Our target was a GGDEF domain-containing protein from Gammaproteobacteria: MDSNKQPVLGENSAVLAENELLLRQRDFLLQLRLMDKVLLQSIANSDNSINFCDRLVKQVWALFPAVVRPCLFWCDKDLTSWRILNYLDWPECCSSGAGEVAHPPKSLVTFVASPSRQFGFENNLSSRLDWADWSDVIQSYQLDECALVSVQDSHGGWLTLGLFSSECSVTEEEHFYRWAIEQVLHSVDDWVRAMLNRQSMDVILQETTDKETGLLLPHAFNNAIDMMLKDARRYFQRLAFVTVFVKSNVDVAELKHLSDTLTSTLRDNDLLARTDEREFVMAMRIAQLDDGLIVARKIESALLAADPAQIAALNEGVSIGVSFYPEQASHNRLYITSKAAAEAVTEKTGYRLELYGQFVKNIEDAYSL

We started from this 76-residue minibinder: MDLDKLERIVKEFFDGLEENFKTFKENLEKAIEKAKEGASEGLLERNLENAENDFMDNFPAIVFRFELALRILMKQ

The two are predicted to dock like this:
């Protein structure tokens, strides 16, 4: 292996490496500019602060696939009530099923309480006492570093984005990701400030239903499912969790009709929320697994019977996925599993139940001995 | 009735219970170990509660899986 092809090889290699880095940085800045457009349009279209935060987290995930894990925190002005807004992306040891954080990392609390610091940077998370309350997630996801940016709401609360990552052993990758993370921190500061100036997060978090549809807002659904799971554990009850995915966009005019159709399949104590433009979630107490099958068929029938003139989005079809508690023991597992079941649907409109790692249309098919 | 299948179903049921109790014990031991390593009293309480909740979630899941397996076997 002879690398002395010529005395200037090191210089040529350094120039090529610098050019590759510059191209990579350019491509990242172009992605960030597209993200600016998406998020500024979200603000201009009067999206509420919760929907904006969901979109923000999804955009950050897209910038750093498998490298950086975003965690979006909300806390009150007194720093006593903490919540993870994207708690479904994080293990249950971080928060309750509703996203409440009983014991936020001390370093995070200190960062938010120090108004003179624009950004926070932490490393060696696994060996620090001020991160010990998060040791399980740090170990489980092999996290070592985090970068923080925090923006104060008009009512005094704080929205804080944490960008968590593993230690990078390759120097060139480390330099790129540090630079990229700093670009994101500056952009997030601007975007969140613009959003919070338009709408207070503290105000929107007190609402429970969408006035247009009557559906639960995501945070209200999260609180309700957390309580439903606690009751189910206490009384050894079964729950069904349903994800409904509409295969085309639902127009604003059609949204009310679709919401009413889904609501018509539910009892008074059943939960229904919209989690994304094409995605709805439901939760209900059931007596036996057969009840989950009945619910899936009822939803399918209601959607197939809907007037296509009122809900044209249903013409491309709907996928329905069902998961069950206690087979899936948390809100996060219920959601991920029901979503996977919906994704396993191959027909235009249909359903699948997840049982023991299988996606089936009938309960007896789940145990293929 | 396929008695070999029934025997396997019974074995899986008791293995599941044994694993659930083993996991519960391990989670409790880990929570205590982390408290000795400097984890806060609040984290200890959370970890103990999570260990108990995990055990109480898994127990009915194991029972329900056994019931379903028997239901399927009895229809054959």
């Amino acid at each position: 292996m002879d690398s002395n092809k010529q005395p200037v090889l090191g210089e040529n290699s350094a120039v090529l490496a610098e050019n590759e880095l510059l191209l990579r940085q350019r491509d990242f800045l172009l992605q960030l500019r597209l993200m600016d457009k998406v998020l500024l349009q979200s603000i201009a279209n009067s999206d509420n602060s919760i929907n904006f935060c969901d979109r923000l987290v999804k955009q950050v995930w897209a910038l750093f696939p498998a490298v950086v894990r975003p965690c979006l925190f909300w806390c009150d002005k007194d720093l006593t009530s903490w919540r993870i807004l994207n708690y479904l992306d994080w293990p249950e040891c971080c928060s309750s099923g509703a996203g409440e954080v009983a014991h936020p990392p001390k370093s995070l609390v200190t960062f938010v309480a120090s108004p003179s610091r624009q950004f926070g940077f932490e490393n060696n998370l696994s060996s620090r006492l001020d991160w010990a309350d998060w040791s399980d997630v740090i170990q489980s996801y092999q996290l070592d570093e985090c970068a923080l940016v925090s923006v104060q709401d008009s009512h005094g609360g704080w929205l804080t984005l944490g960008l968590f990552s593993s230690e990078c052993s390759v120097t060139e990758e480390e330099h790129f990701y540090r630079w990229a993370i700093e670009q994101v921190l500056h952009s997030v500061d601007d975007w969140v400030r613009a959003m919070l100036n338009r709408q207070s997060m503290d105000v929107i978090l007190q609402e429970t239903t969408d006035k247009e549809t009557g559906l639960l807002l995501p945070h209200a659904f999260n609180n309700a499912i957390d309580m439903m799971l606690k009751d189910a554990r206490r009384y050894f009850q079964r729950l069904a969790f349903v994800t409904v995915f509409v295969k085309s966009n639902v127009d604003v005019a059609e949204l009310k009709h679709l919401s009413d159709t889904l609501t018509s399949t539910l009892r008074d104590n059943d939960l229904l929320a919209r989690t994304d433009e094409r995605e709805f979630v439901m939760a209900m107490r059931i007596a036996q697994l057969d009840d989950g099958l009945i619910v899936a068929r009822k939803i399918e029938s209601a959607l197939l019977a809907a007037d296509p003139a009122q809900i044209a989005a249903l013409n491309e079809g709907v996928s329905i996925g069902v998961s069950f508690y206690p087979e899936q023991a948390s809100h996060n597992r219920l959601y991920i599993t029901s979503k996977a079941a919906a994704e396993a649907v191959t027909e235009k409109t249909g359903y699948r139940l997840e049982l023991y790692g299988q996606f089936v249309k009938n309960i007896e098919d789940a145990y293929s001995l | 009735m396929d008695l070999d299948k029934l025997e396997r179903i019974v074995k899986e049921f008791f293995d599941g219970l044994e694993e659930n109790f083993k996991t519960f014990k391990e989670n409790l031991e880990k929570a205590i170990e982390k408290a000795k390593e400097g984890a806060s009293e609040g984290l200890l309480e959370r970890n103990l509660e999570n260990a108990e909740n995990d055990f109480m979630d898994n127990f009915p899941a194991i029972v329900f899986r056994f019931e379903l397996a028997l239901r399927i076997l009895m229809k054959q």

At the site, the binder's second helix lay across the target's R233, F236, R238, Y325 and P326 and continued toward Y356 and Y367. The beginning of that helix met the target near C93 and D133, while the first helix reached D136, Y367 and L369. Every structure and binding outcome you will meet here was computed rather than measured. Each step mutated the running best, in the second helix unless I say otherwise.

Step one combined L43->R and P60->M. L43 had rested against the target's D133, and P60 against F236 and P326. The bottom line on the pair was improved predicted binding, and both were carried forward. R43 only grazed the target, while M60 kept proline's partners and added Y325. Elsewhere, the binder's E67 lost its salt bridge to the target's R238. Methionine probably suited both the helix and this nonpolar patch better than proline, although neither mutation was tested alone.

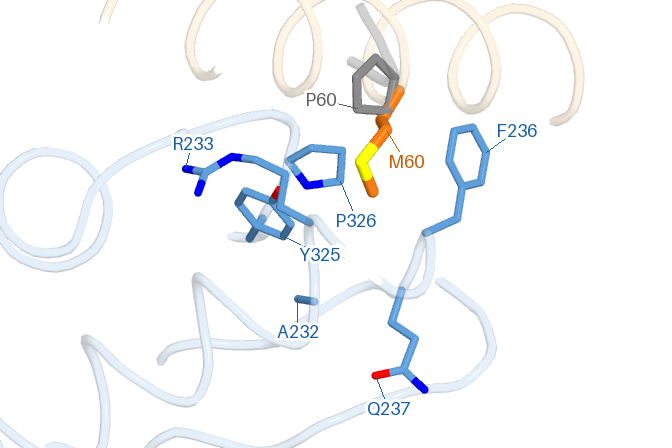
P60->M is shown with the old side chain gray, the new one orange, and target residues, including F236, Y325 and P326, blue. Here and below, any dashes link polar atoms that lie close in one sampled model; some don't hold up in repeat predictions, and the text doesn't count them.

Step two was R46->Y, at an arginine that now just brushed the target's S95 and S96. The prediction placed it above the running best, so it stayed. Tyrosine hydrogen-bonded to the target backbone at E92, S95 and S96 and lay against C93 and S96. The gain may have owed as much to removing a poorly engaged charge as to these contacts.

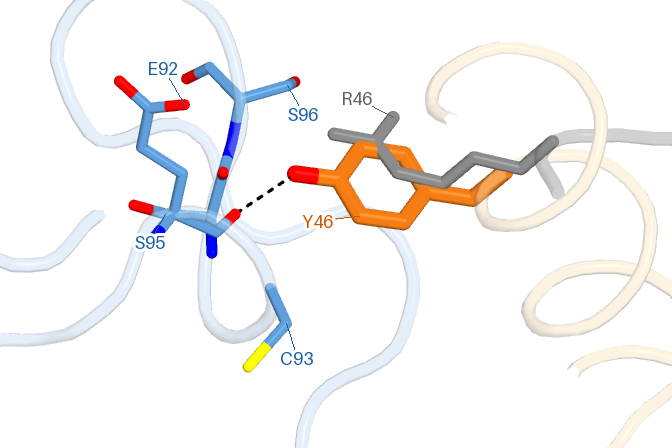
R46->Y is shown beside the target's E92, C93, S95 and S96.

Step three paired I9->F, in the first helix, with M60->W. I9 had skimmed the target's Y367, and M60 had nestled among F236, Q237, Y325 and P326. With these on the binder, predicted binding fell far below the running best, and both were dropped. F9 reached the target's L369, but W60 lost Q237 and Y325, and several other contacts disappeared. Tryptophan may have been too bulky, though either mutation could have been responsible.

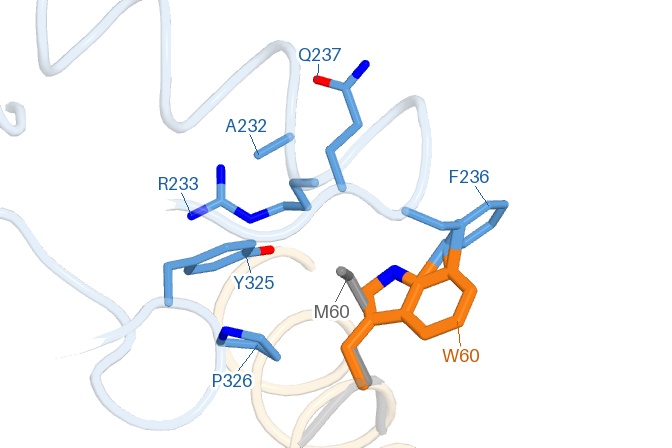
M60->W is shown among the target's F236, Q237, Y325 and P326.

In step four we evaluated A61->V, where alanine had touched the target's P326. This binder was predicted to bind more weakly than the running best and was set aside. Valine still touched P326, so the contacts offered no explanation. Perhaps its branched side chain suited a closely packed helix less well.

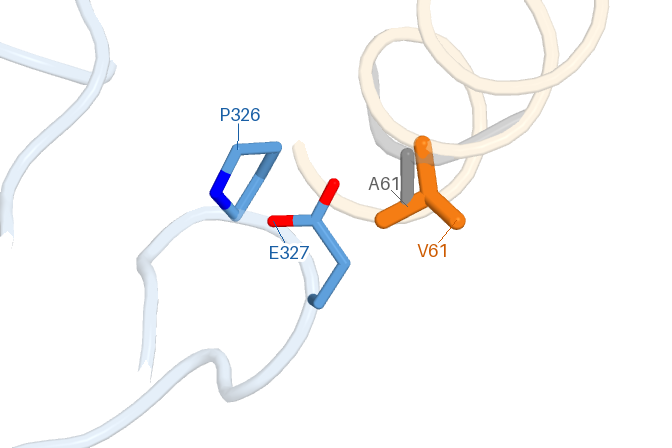
A61->V is shown next to the target's P326 and E327.

Step five was G42->A, at a glycine in glancing contact with the target's H103. The bottom line was essentially unaffected predicted binding, so glycine remained. The added methyl group settled against H103, apparently too small a gain to matter.

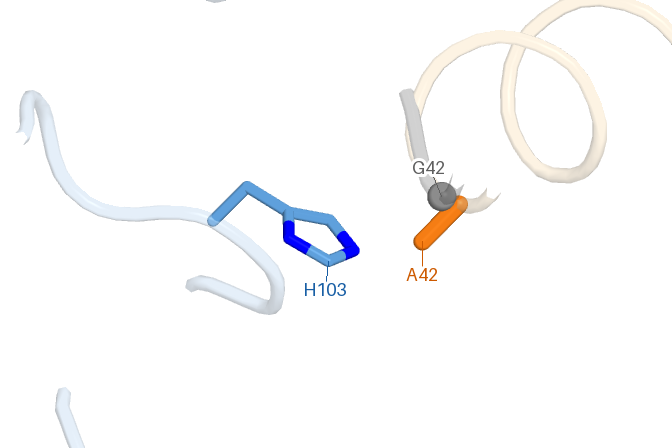
G42->A is shown with the target's H103.

Step six was R43->K. In the running best, R43 had come to lean on the target's D133 and hydrogen-bond to the backbone of C93 and D133. The calculation placed lysine about level with the running best, and arginine stayed. K43 held on to D133 and traded C93 for H103, suggesting that either long, positive side chain could serve.

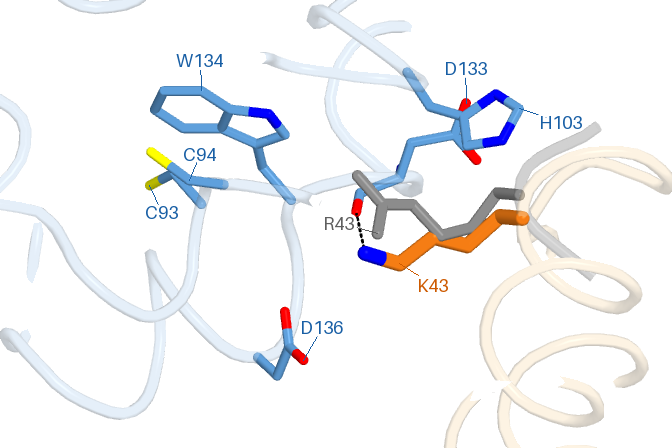
R43->K is shown near the target's C93, H103, D133 and D136.

Step seven was D57->A. The aspartate had formed a salt bridge with the target's R233, hydrogen-bonded to Y325, and sat against Y325 and A329. With alanine on the binder, modelled binding went down, so the running best stood. Alanine preserved the packing but neither polar interaction, which likely explained the loss. The binder's M56 and F59 also lost their hold on the target.

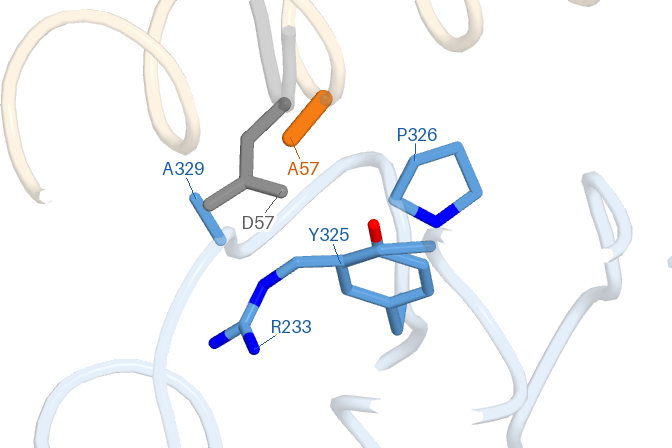
D57->A is shown facing the target's R233, Y325, P326 and A329.

In step eight we evaluated Y46->I with M56->F. Y46 had bonded to the target backbone at E92, S95 and S96, and M56 had lain along R233. This binder was expected to bind more weakly than the running best, and neither mutation was kept. I46 only brushed the target's A102 and H103, and F56 found no lasting partner. A rigid ring may have followed R233 less well than flexible methionine, but this step could not separate the two effects.

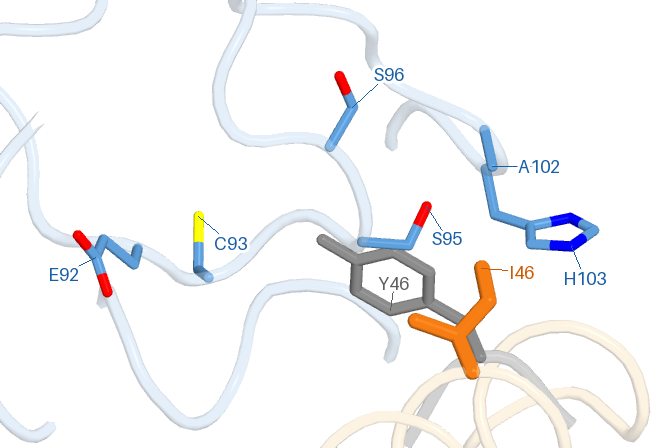
Y46->I is shown with the target's E92, S95, S96, A102 and H103.

Step nine joined G42->A to R65->K. G42 had grazed the target's H103, and R65 had rested on Y356. The bottom line was little change in predicted binding, and we kept neither. The backbone of A42 hydrogen-bonded to H103, and K65 touched both Y356 and Y367. Lysine's long chain presumably stood in for arginine's against the aromatic surface.

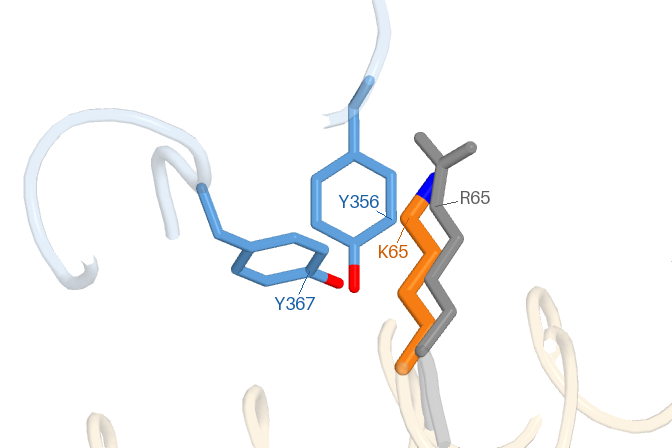
R65->K is shown beside the target's Y356 and Y367.

Step ten was Y46->V, replacing the tyrosine that bonded to the target backbone at E92, S95 and S96. The prediction put it roughly level with the running best, so tyrosine stayed. Yet valine made no stable contact at all. That suggested the tyrosine's hydrogen bonds were dispensable, and that step two had helped mainly by removing arginine. It also cast suspicion on M56->F in step eight, without proving the case.

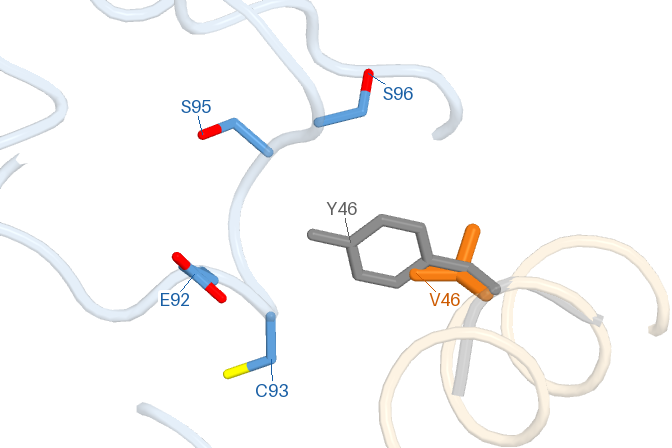
Y46->V is shown near the target's E92, C93, S95 and S96.

Step eleven was D57->V, at the aspartate paired with the target's R233 and Y325. With valine on the binder, computed binding was sharply down against the running best, and the mutation was discarded. Valine touched R233, Y325, P326 and A329, but this broader packing apparently could not replace the charge and hydrogen bond. Its branching may also have strained the helix, which would explain why it fared worse than alanine.

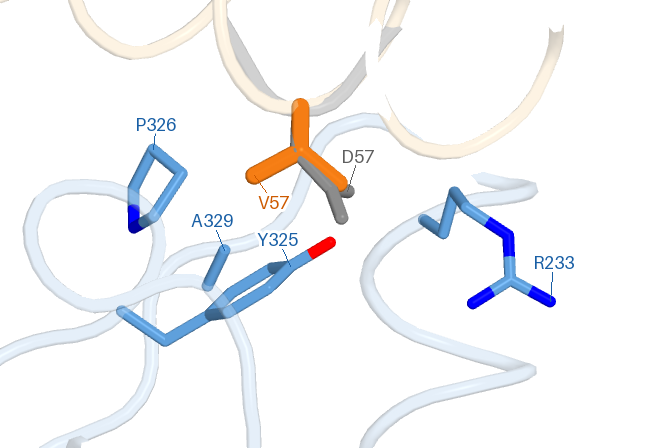
D57->V is shown among the target's R233, Y325, P326 and A329.

In step twelve we evaluated D57->S, again at the partner of the target's R233 and Y325. This binder was predicted to bind more weakly than the running best, so aspartate remained. Serine sat against Y325 and A329 with neither the salt bridge nor the hydrogen bond. Polarity alone seemed insufficient, and all three replacements had also cost the binder's M56 its contact with R233.

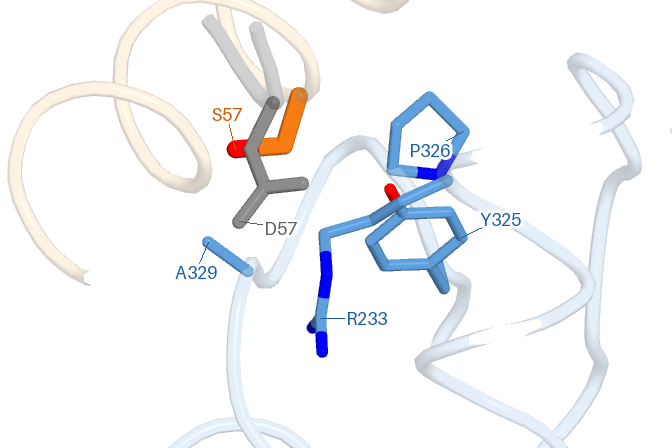
D57->S is shown with the target's R233, Y325, P326 and A329.

Step thirteen was N50->Q, at an asparagine with no consistent target partner. The bottom line was about the same predicted binding, and the running best stood. Glutamine found no partner either, so its extra length probably changed little.

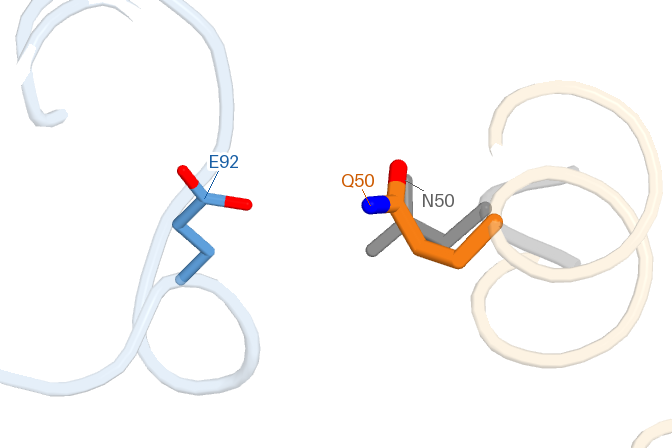
N50->Q is shown with the target's E92.

Step fourteen combined K34->R, in the first helix, with A61->V. K34 had formed a salt bridge with the target's D136, and A61 had touched P326. The calculation placed the pair below the running best, and both were left behind. R34 kept the bridge and added a hydrogen bond to the target's Q139, while V61 touched P326 and E327. Since valine had already hurt by itself, it was the likelier cause.

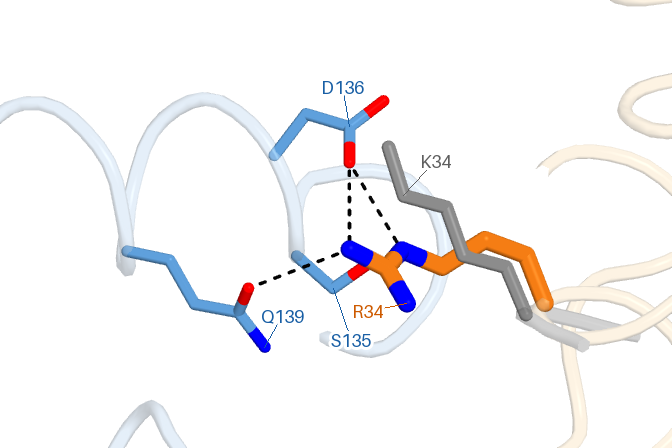
K34->R is shown beside the target's S135, D136 and Q139.

Step fifteen was F64->L, where the ring had lain against the target's R238 and P326. With leucine on the binder, predicted binding went down, and phenylalanine stayed. Leucine kept both partners, but the binder's M56, F59 and M60 lost contact with R233, F236 and Y325, respectively. The larger ring may have helped seat this whole stretch of helix.

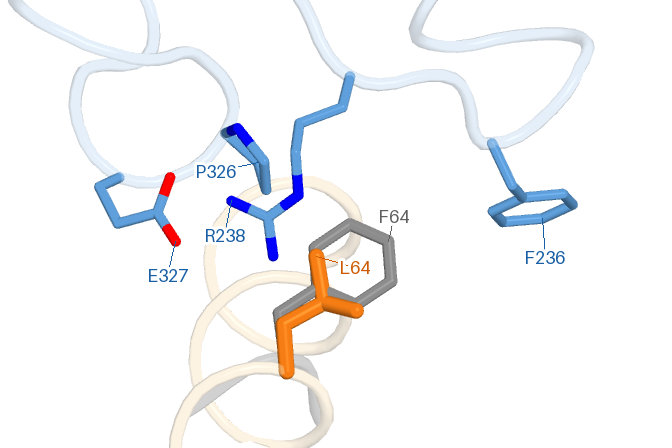
F64->L is shown among the target's F236, R238, P326 and E327.

In step sixteen we evaluated L68->D, at a leucine tucked against the target's Y356 and I363. This binder was predicted to bind more strongly than the running best and took its place. Aspartate formed a salt bridge with the target's R238 and touched L289. That pairing apparently outweighed the nearby negative charge of the target's E327, along with lost links from the binder's E12 and R71 to Y367 and E364.

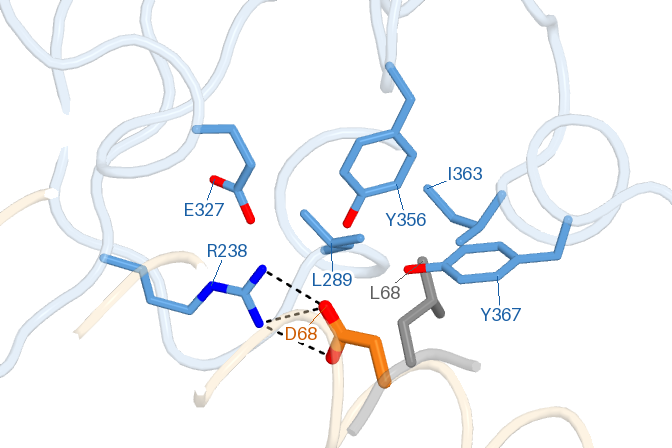
L68->D is shown with the target's R238, L289, E327, Y356 and I363.

That left the overall best design, carrying L43->R, R46->Y, P60->M and L68->D, with a confidently modelled interface and far better predicted binding than the start: MDLDKLERIVKEFFDGLEENFKTFKENLEKAIEKAKEGASEGRLEYNLENAENDFMDNFMAIVFRFEDALRILMKQ

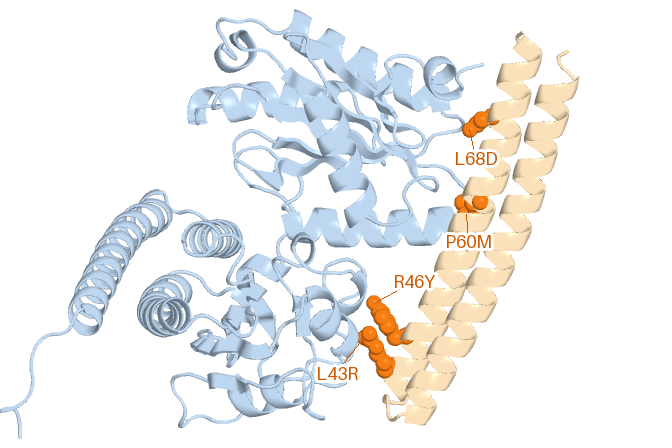
The whole final complex is shown with the target pale blue, the binder pale orange, and side chains that differ from the start as orange spheres.

So what did this target want from a binder? The predictions favored a helix with a nonpolar middle flanked by two acidic residues. The binder's D57 paired with the target's R233 and Y325, and D68 paired with R238. Between them, a flexible M60, a small A61 and an aromatic F64 covered the target's patch around F236 and P326, with M56 alongside on R233. The binder's edges were more forgiving: position 43 accepted arginine or lysine, position 46 preferred tyrosine or valine to arginine, and conservative mutations at 42, 50 and 65 made little difference.

The predictions argued against removing the charge at 57, putting valine at 61, or trading the ring at 64 for leucine. Less certainly, because those mutations came with others, they also argued against bulky aromatic side chains at 9, 56 and 60.